Engineer: This site on a Bacillus DUF7662 domain-containing protein mixes exposed aromatic and aliphatic side chains with charged ones. How does a nanobody cover the greasy parts while satisfying the polar ones? Here are the sequences, numbered sequentially rather than by an antibody scheme.

Target: MNNINTENQYFSLQNFLGNWTEYSILLSFRQIEIIIGEALPEAAYKYQVWWVNSEISGSHASWWLDVGYEVTEVELGEFVNFRKI

Starting nanobody: QVQLQESGGGLVQAGGSLRLSCAASGITLSKYPVAWYRQTPGKQRERIAIILLFGATFYVDSVKGRFTISRDDAKNTMYLQMNSLIPEDTAVYYCNLRPITRESDTNFWGRGTQVTVSS

This is the structural model for those sequences.
Amino acid sequence: MNNINTENQYFSLQNFLGNWTEYSILLSFRQIEIIIGEALPEAAYKYQVWWVNSEISGSHASWWLDVGYEVTEVELGEFVNFRKI
Amino acid sequence: QVQLQESGGGLVQAGGSLRLSCAASGITLSKYPVAWYRQTPGKQRERIAIILLFGATFYVDSVKGRFTISRDDAKNTMYLQMNSLIPEDTAVYYCNLRPITRESDTNFWGRGTQVTVSS
Repeated sequence: MNNINTENQYFSLQNFLGNWTEYSILLSFRQIEIIIGEALPEAAYKYQVWWVNSEISGSHASWWLDVGYEVTEVELGEFVNFRKI
Repeated sequence: QVQLQESGGGLVQAGGSLRLSCAASGITLSKYPVAWYRQTPGKQRERIAIILLFGATFYVDSVKGRFTISRDDAKNTMYLQMNSLIPEDTAVYYCNLRPITRESDTNFWGRGTQVTVSS
């Protein structure tokens, strides 16, 4: 039954960020993939716009926005900074 | 007060090695992402290596395979091992802690240490 994996990827990042105790965290792309249990899409590696703090670029922004974080810095293919709003 | 102090710079022949150290006081290094930057005159400061809290490291292409960032939590010190040095590595090298708290809009920076690579 694979529906649990799809829910786990969204909830896993939300749970990780929701339990983070400091103001911000730098996560590598690889660490994000470990947390969500699957590879990030090609667009996340290629385009800064994939990481904008808006649902305009897709529902994946809810992964961090729904737990009160915003993306403040992206080095494509390397890391992302998440910071509390 | 947070203070970062670099050491280990100096003059070295091309092909040689140096190990830079950055000792921290007033702050626990292991709680921060840590980085090395370098700057040549007339150019912007460049991040050349970074180590994240969970151990991931990233290097700019010009130093990959030659430089290694590390830290020793017991000594509250970070390092940059620099091998196979070339004259283009000549620069002032700075250690840096990335902010993790609301109070820190500013990165913490060391004073810098000069590395000069002669041919």

Analyst: Every structure and outcome here is computed rather than measured.

Engineer: How would swapping the binder's I to Y at position 50, F to W at 54 and T to L at 101 change the interaction?

Analyst: It is predicted to weaken it. In CDR2, I50 rests on target F79, and F54 nestles among target F16, W20, I25, L27 and Q31; CDR3's T101 only grazes the target. The variant has no reliable pose, so crowding by larger side chains is just a guess.

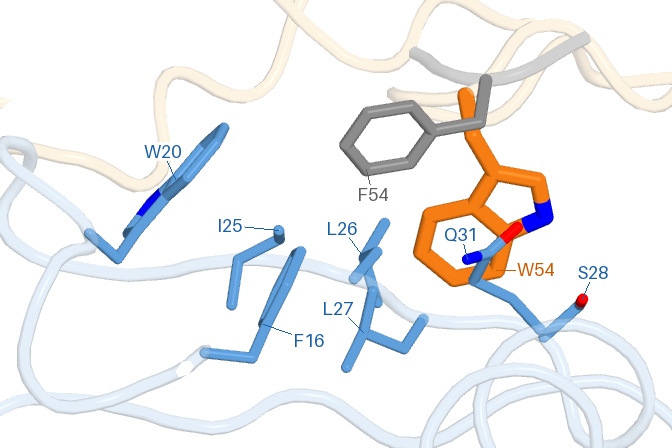
F to W at 54 overlaid on the earlier pose near F16, W20 and L27, with old side chains gray, new ones orange and target residues blue. These views use one predicted model apiece and draw its polar contacts as dashes; some don't hold up in repeat predictions, and the text doesn't count them.

Engineer: Can F to Y at position 54, with T to I at 101, be regarded as beneficial?

Analyst: No, it is predicted to be detrimental, with no dependable pose. Tyrosine's hydroxyl may suit that largely hydrophobic patch poorly, though position 101 could also be responsible.

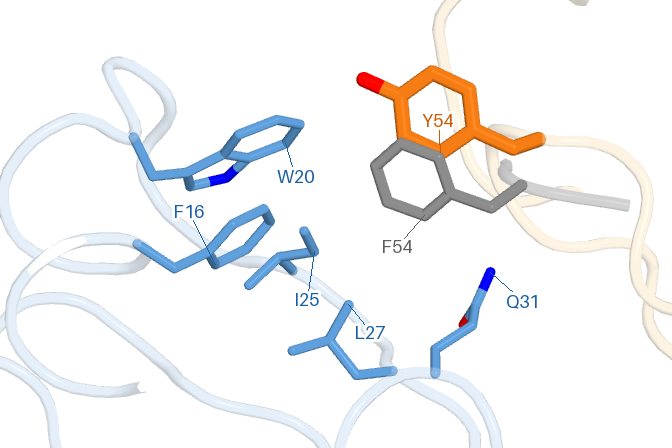
F to Y at 54, with target F16, W20 and L27.

Engineer: Do I to Y at position 50 and F to R at 58 push affinity up or down?

Analyst: Down, as modelled. CDR2's F58 lies against target S28, E78 and F79. Arginine might pair with that glutamate, but it sacrifices the ring, and no convincing arrangement emerges.

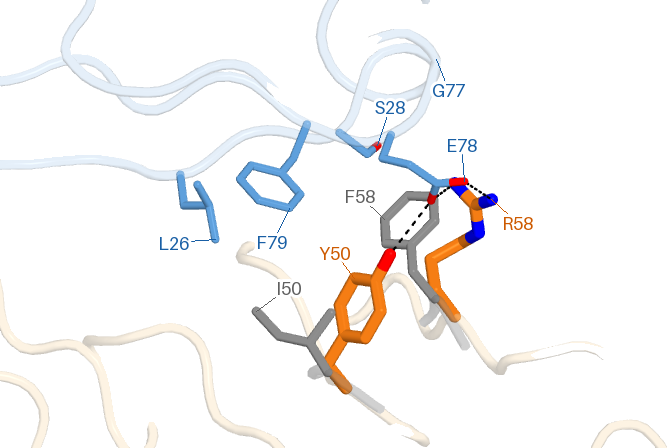
F to R at 58 and I to Y at 50, with target E78 and F79.

Engineer: Are P to V at position 33 and L to F at 53 deleterious?

Analyst: Yes, predicted binding falls. CDR1's P33 meets target L26, and CDR2's L53 meets target W20. Both replacements stay hydrophobic, so shape may matter, but their placement is uncertain.

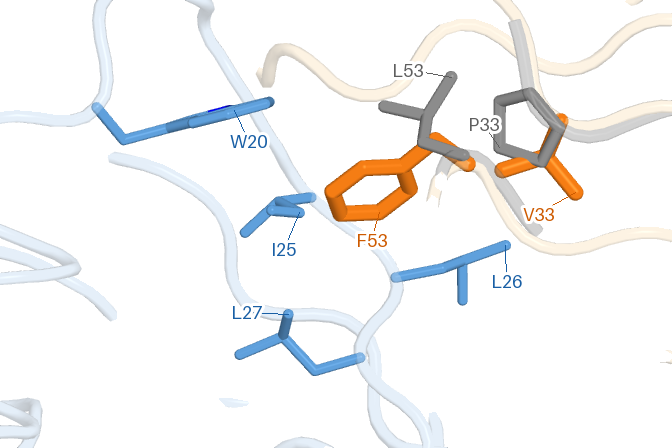
L to F at 53 and P to V at 33 overlaid on the earlier pose near target W20 and L26.

Engineer: Would R to T at position 98 and R to G at 102 disrupt binding?

Analyst: Yes, it is expected to suffer. In CDR3, R98 forms a salt bridge with target E73, and R102 leans on target Y23. Neither replacement has arginine's charge or reach, and the pose becomes doubtful.

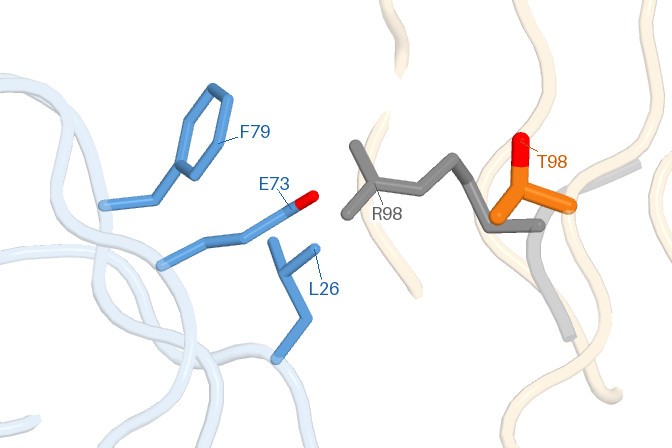
R to T at 98, with target L26, E73 and F79.

Engineer: With only L to R at position 53 and F to M at 58, would binding remain the same?

Analyst: No, computed binding decreases, and the docking is unresolved. Putting charge beside target W20 or trading a flat ring for a flexible chain could each be costly.

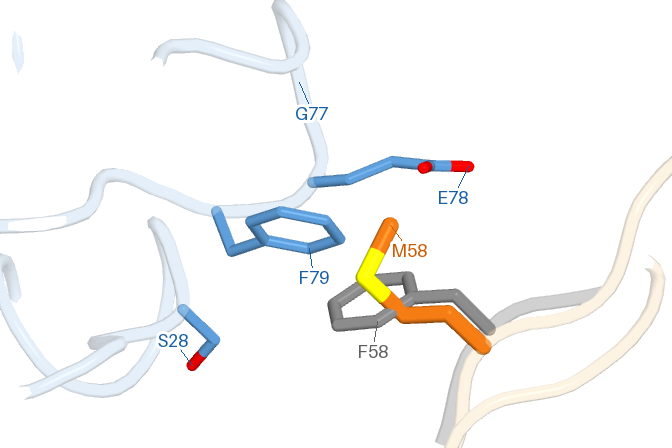
F to M at 58 overlaid on the earlier pose near target S28, E78 and F79.

Engineer: How would F to Y at position 58 and R to N at 98 change things?

Analyst: They should weaken binding, by prediction. The ring survives, but neutral asparagine cannot form a salt bridge to target E73. Without a trustworthy pose, neither swap can be singled out.

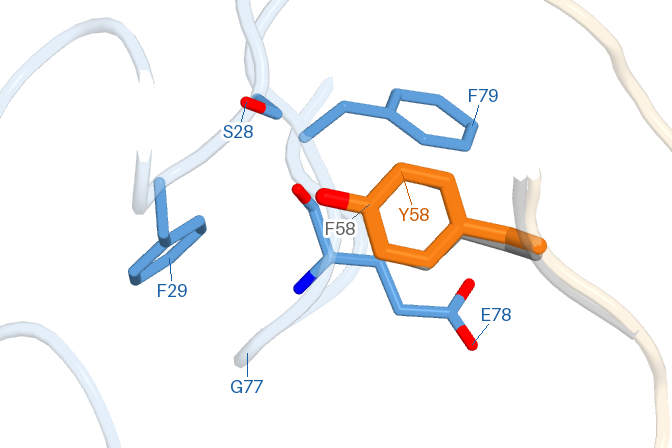
F to Y at 58 overlaid on the earlier pose near target S28, E78 and F79.

Engineer: Are I to V at position 50, F to G at 54 and R to Q at 102 beneficial?

Analyst: No, the modelled effect is detrimental. Every swap shrinks a contacting side chain, and glycine leaves nothing to cover target F16 and its neighbours. Lost packing is plausible, though no firm pose confirms it.

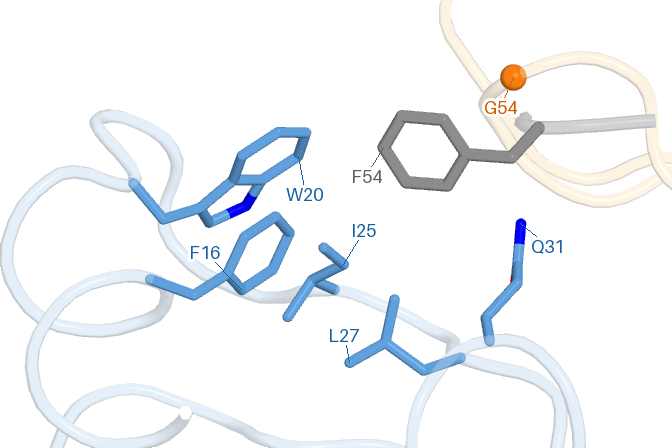
F to G at 54, with target F16, W20 and L27.

Engineer: Which way do L to I at position 53 and T to A at 101 push affinity?

Analyst: Up, in the prediction, and this becomes the baseline. I53 packs against target W20 as leucine did. A101 still brushes target Y23 but no longer E22. These small contact changes don't explain the gain.

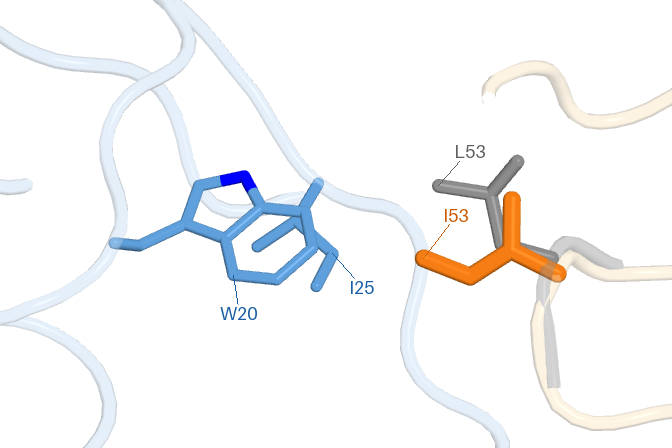
L to I at 53, with target W20 and I25.

Engineer: Are A to D at position 56 and S to L at 104 deleterious?

Analyst: No, they are predicted to be strongly advantageous, and both carry forward. CDR2's A56 hardly reaches target S28, whereas D56 packs against it and hydrogen-bonds to it. Position 104 in CDR3 has no lasting contact either way, making aspartate the likelier contributor, though it isn't isolated. The gain comes despite framework R47 losing its salt bridge to target E75, and binder R98 leaving target L26.

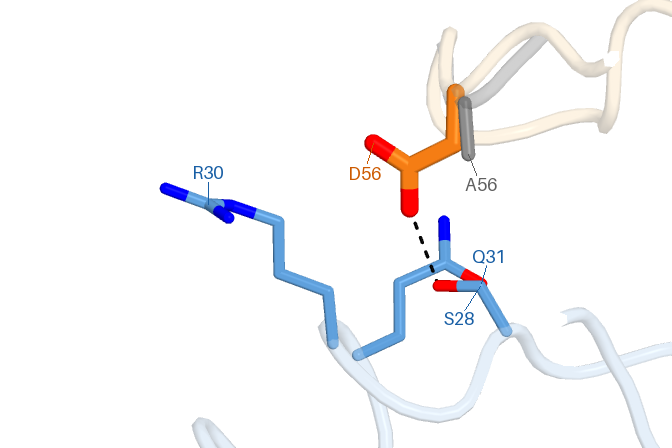
A to D at 56, with target S28, R30 and Q31.

Engineer: Would F to P at position 58 and A to V at 101 disrupt binding?

Analyst: Yes, severely, according to the prediction, which offers no credible pose. Proline removes the aromatic face against target F79 and may distort the binder's backbone; valine adds bulk near target Y23.

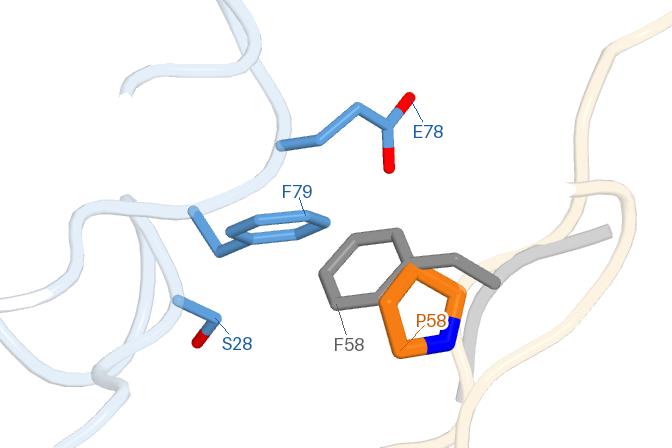
F to P at 58, with target S28, E78 and F79.

Engineer: Given L to V at position 52, I to L at 53 and F to L at 58, would binding hold steady?

Analyst: No, it is expected to drop sharply. In CDR2, V52 keeps target L26 but loses S28. L58 retains the ring's partners, while L53 adds target I25, L27 and a backbone hydrogen bond to Q31. Binder R47 regains target E75. However, binder F54 loses target L27 and Q31, and binder D56 stops packing on S28. The loop's new contacts seem a poor trade for its old ones.

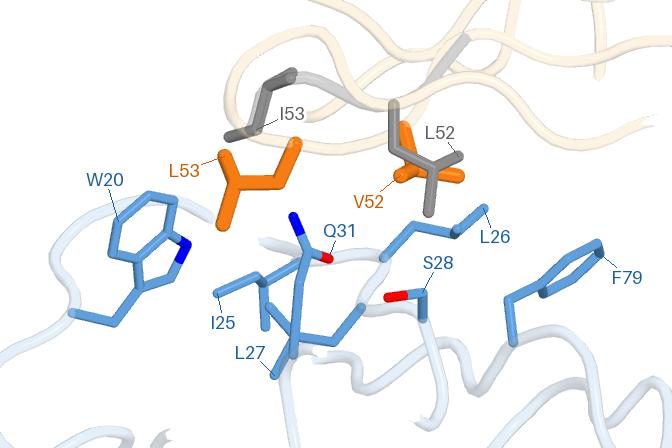
I to L at 53 and L to V at 52, with target W20, L26, L27 and Q31.

Engineer: How would D to E at position 56, R to K at 98 and R to L at 102 affect the interaction?

Analyst: They would greatly weaken it, as modelled. E56 keeps the hydrogen bond to target S28 but not the packing, K98 still pairs with target E73, and L102 scarcely touches target Y23. Binder I53 gains target I25. Preserving charge at 56 and 98 is apparently insufficient; the lost packing may matter.

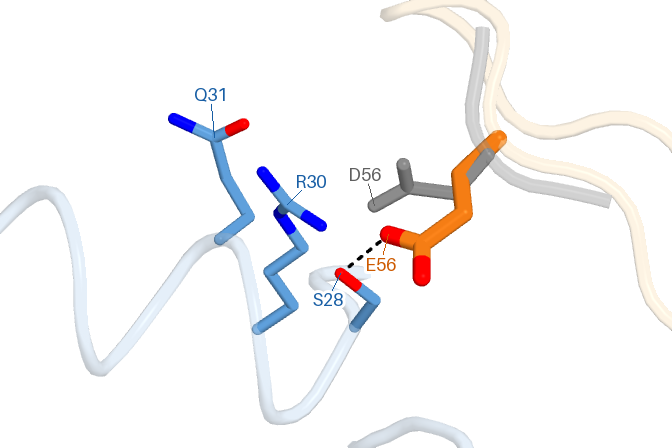
D to E at 56, with target S28, R30 and Q31.

Engineer: Can F to W at position 54, with D to S at 56, be considered beneficial?

Analyst: No, it is computed to be very detrimental, leaving the pose undetermined. Tryptophan may be too bulky beside target F16 and L27, and serine may hold target S28 less well than aspartate.

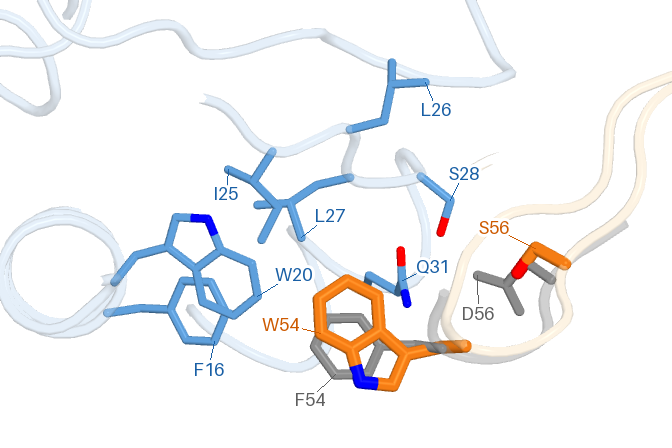
F to W at 54 and D to S at 56, with target F16, L27 and S28.

Engineer: What about F to P at position 54, F to L at 58 and P to Y at 99: up or down?

Analyst: Far down in predicted affinity. Both CDR2 rings disappear, and a large side chain replaces the CDR3 proline that skims target S24. With no settled pose, lost aromatic packing is only an inference.

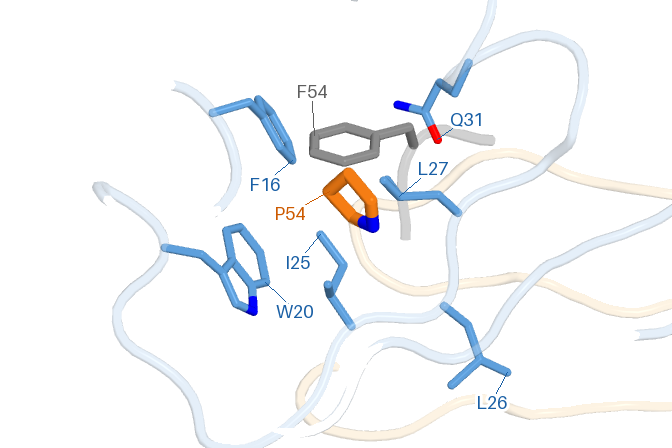
F to P at 54, with target F16, W20 and L27.

Engineer: Are P to K at position 99, I to S at 100 and T to D at 106 deleterious?

Analyst: No, they are predicted to help, and they join the baseline. I100 packs on target E22 and makes backbone hydrogen bonds with target Y23 and S24; S100 instead hydrogen-bonds to E22 and rests on S24. Neither K99 nor D106 makes steady contact. Binder A101 gains a backbone hydrogen bond to target R83, binder D105 bonds to target S24, and binder R47 recovers target E75. Meanwhile R47 leaves target F79, and binder F54 leaves target W20. CDR3 seems to settle into a more favorable polar network, which no single swap can claim.

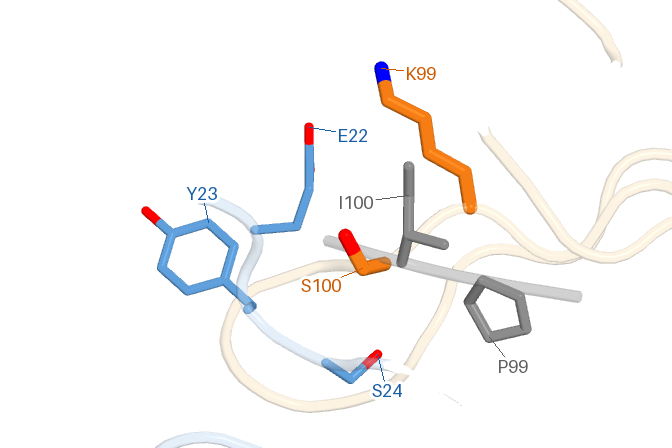
I to S at 100 and P to K at 99, with target E22, Y23 and S24.

Engineer: Would F to Y at position 54 and D to I at 56 disrupt binding?

Analyst: Yes, the expected loss is large, and the pose is unreliable. Isoleucine's side chain cannot hydrogen-bond to target S28, and tyrosine again brings a hydroxyl to a greasy patch.

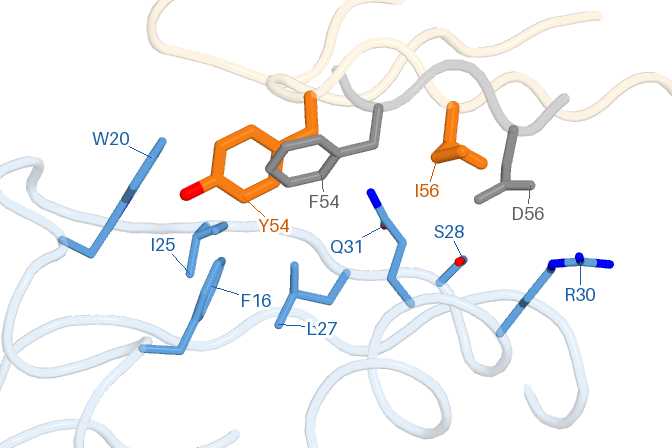
F to Y at 54 and D to I at 56, with target F16, L27 and S28.

Engineer: If I to K at position 53 and F to H at 58 were the only differences, would binding stay the same?

Analyst: No, modelled binding falls steeply, without a clear pose. Both swaps add polarity against hydrophobic partners, target W20 and I25 for the first and F79 for the second, which probably costs packing.

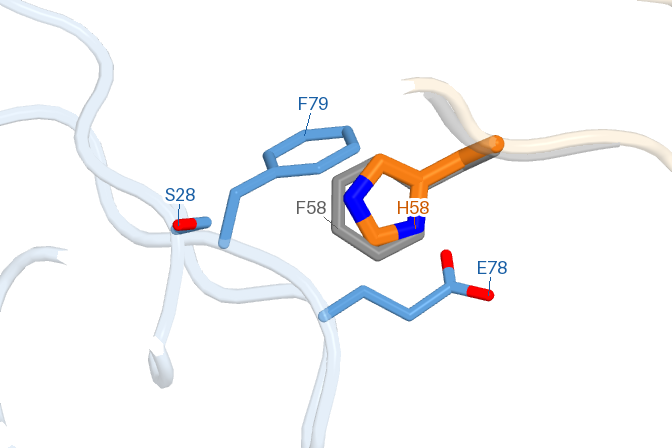
F to H at 58 overlaid on the earlier pose near target S28, E78 and F79.

Engineer: How would R to D at position 102 and D to E at 105 change the interaction?

Analyst: They are predicted to weaken it. R102 packs on and hydrogen-bonds to target Y23; D102 instead forms a salt bridge with target R83. D105 holds both R83 and target S24, but E105 holds neither. Binder S100 loses target E22 and S24, and binder A101 loses R83. The new ion pair apparently cannot replace that network.

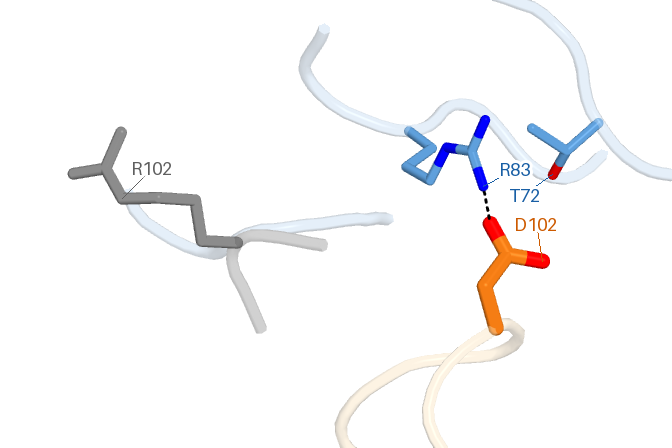
R to D at 102 near target T72 and R83, with the old binder overlaid on the new pose.

Engineer: Which design comes out best?

Analyst: The one carrying I53, D56, K99, S100, A101, L104 and D106. It is predicted to bind far better than the start, with a confidently modelled interface.

Final nanobody: QVQLQESGGGLVQAGGSLRLSCAASGITLSKYPVAWYRQTPGKQRERIAIILIFGDTFYVDSVKGRFTISRDDAKNTMYLQMNSLIPEDTAVYYCNLRKSARELDDNFWGRGTQVTVSS

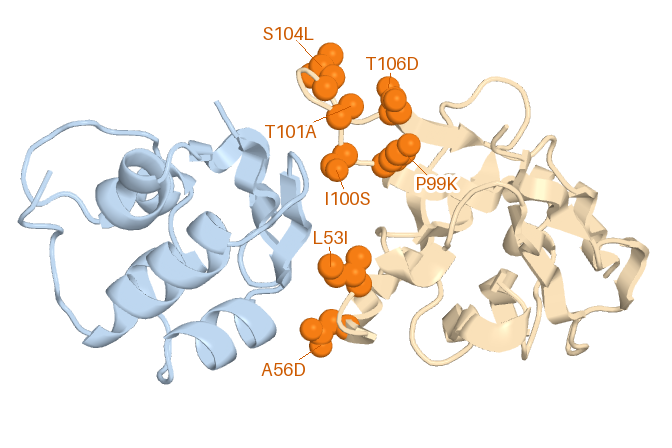
The final complex, with the target pale blue, the binder pale orange and side chains differing from the start as orange spheres.

Engineer: So what does this target want from a binder?

Analyst: The predictions favor a hydrophobic CDR2 with polar support, though swaps always come in groups, so individual preferences are inferred. Keep binder F54 against target F16, L27 and Q31, and F58 against S28, E78 and F79. Aliphatic side chains suit the neighbours: binder I53 on target W20 and I25, and binder L52 and P33 on target L26. A short carboxylate at 56 suits target S28.

Around that core, they favor binder R47 and R98 opposite target E75 and E73, a small hydroxyl at 100 for target E22, arginine at 102 for target Y23, and aspartate at 105 for target S24 and R83. Avoid replacing either phenylalanine, putting charge at 53, lengthening the aspartates, or gaining a salt bridge at the expense of CDR3's hydrogen bonds.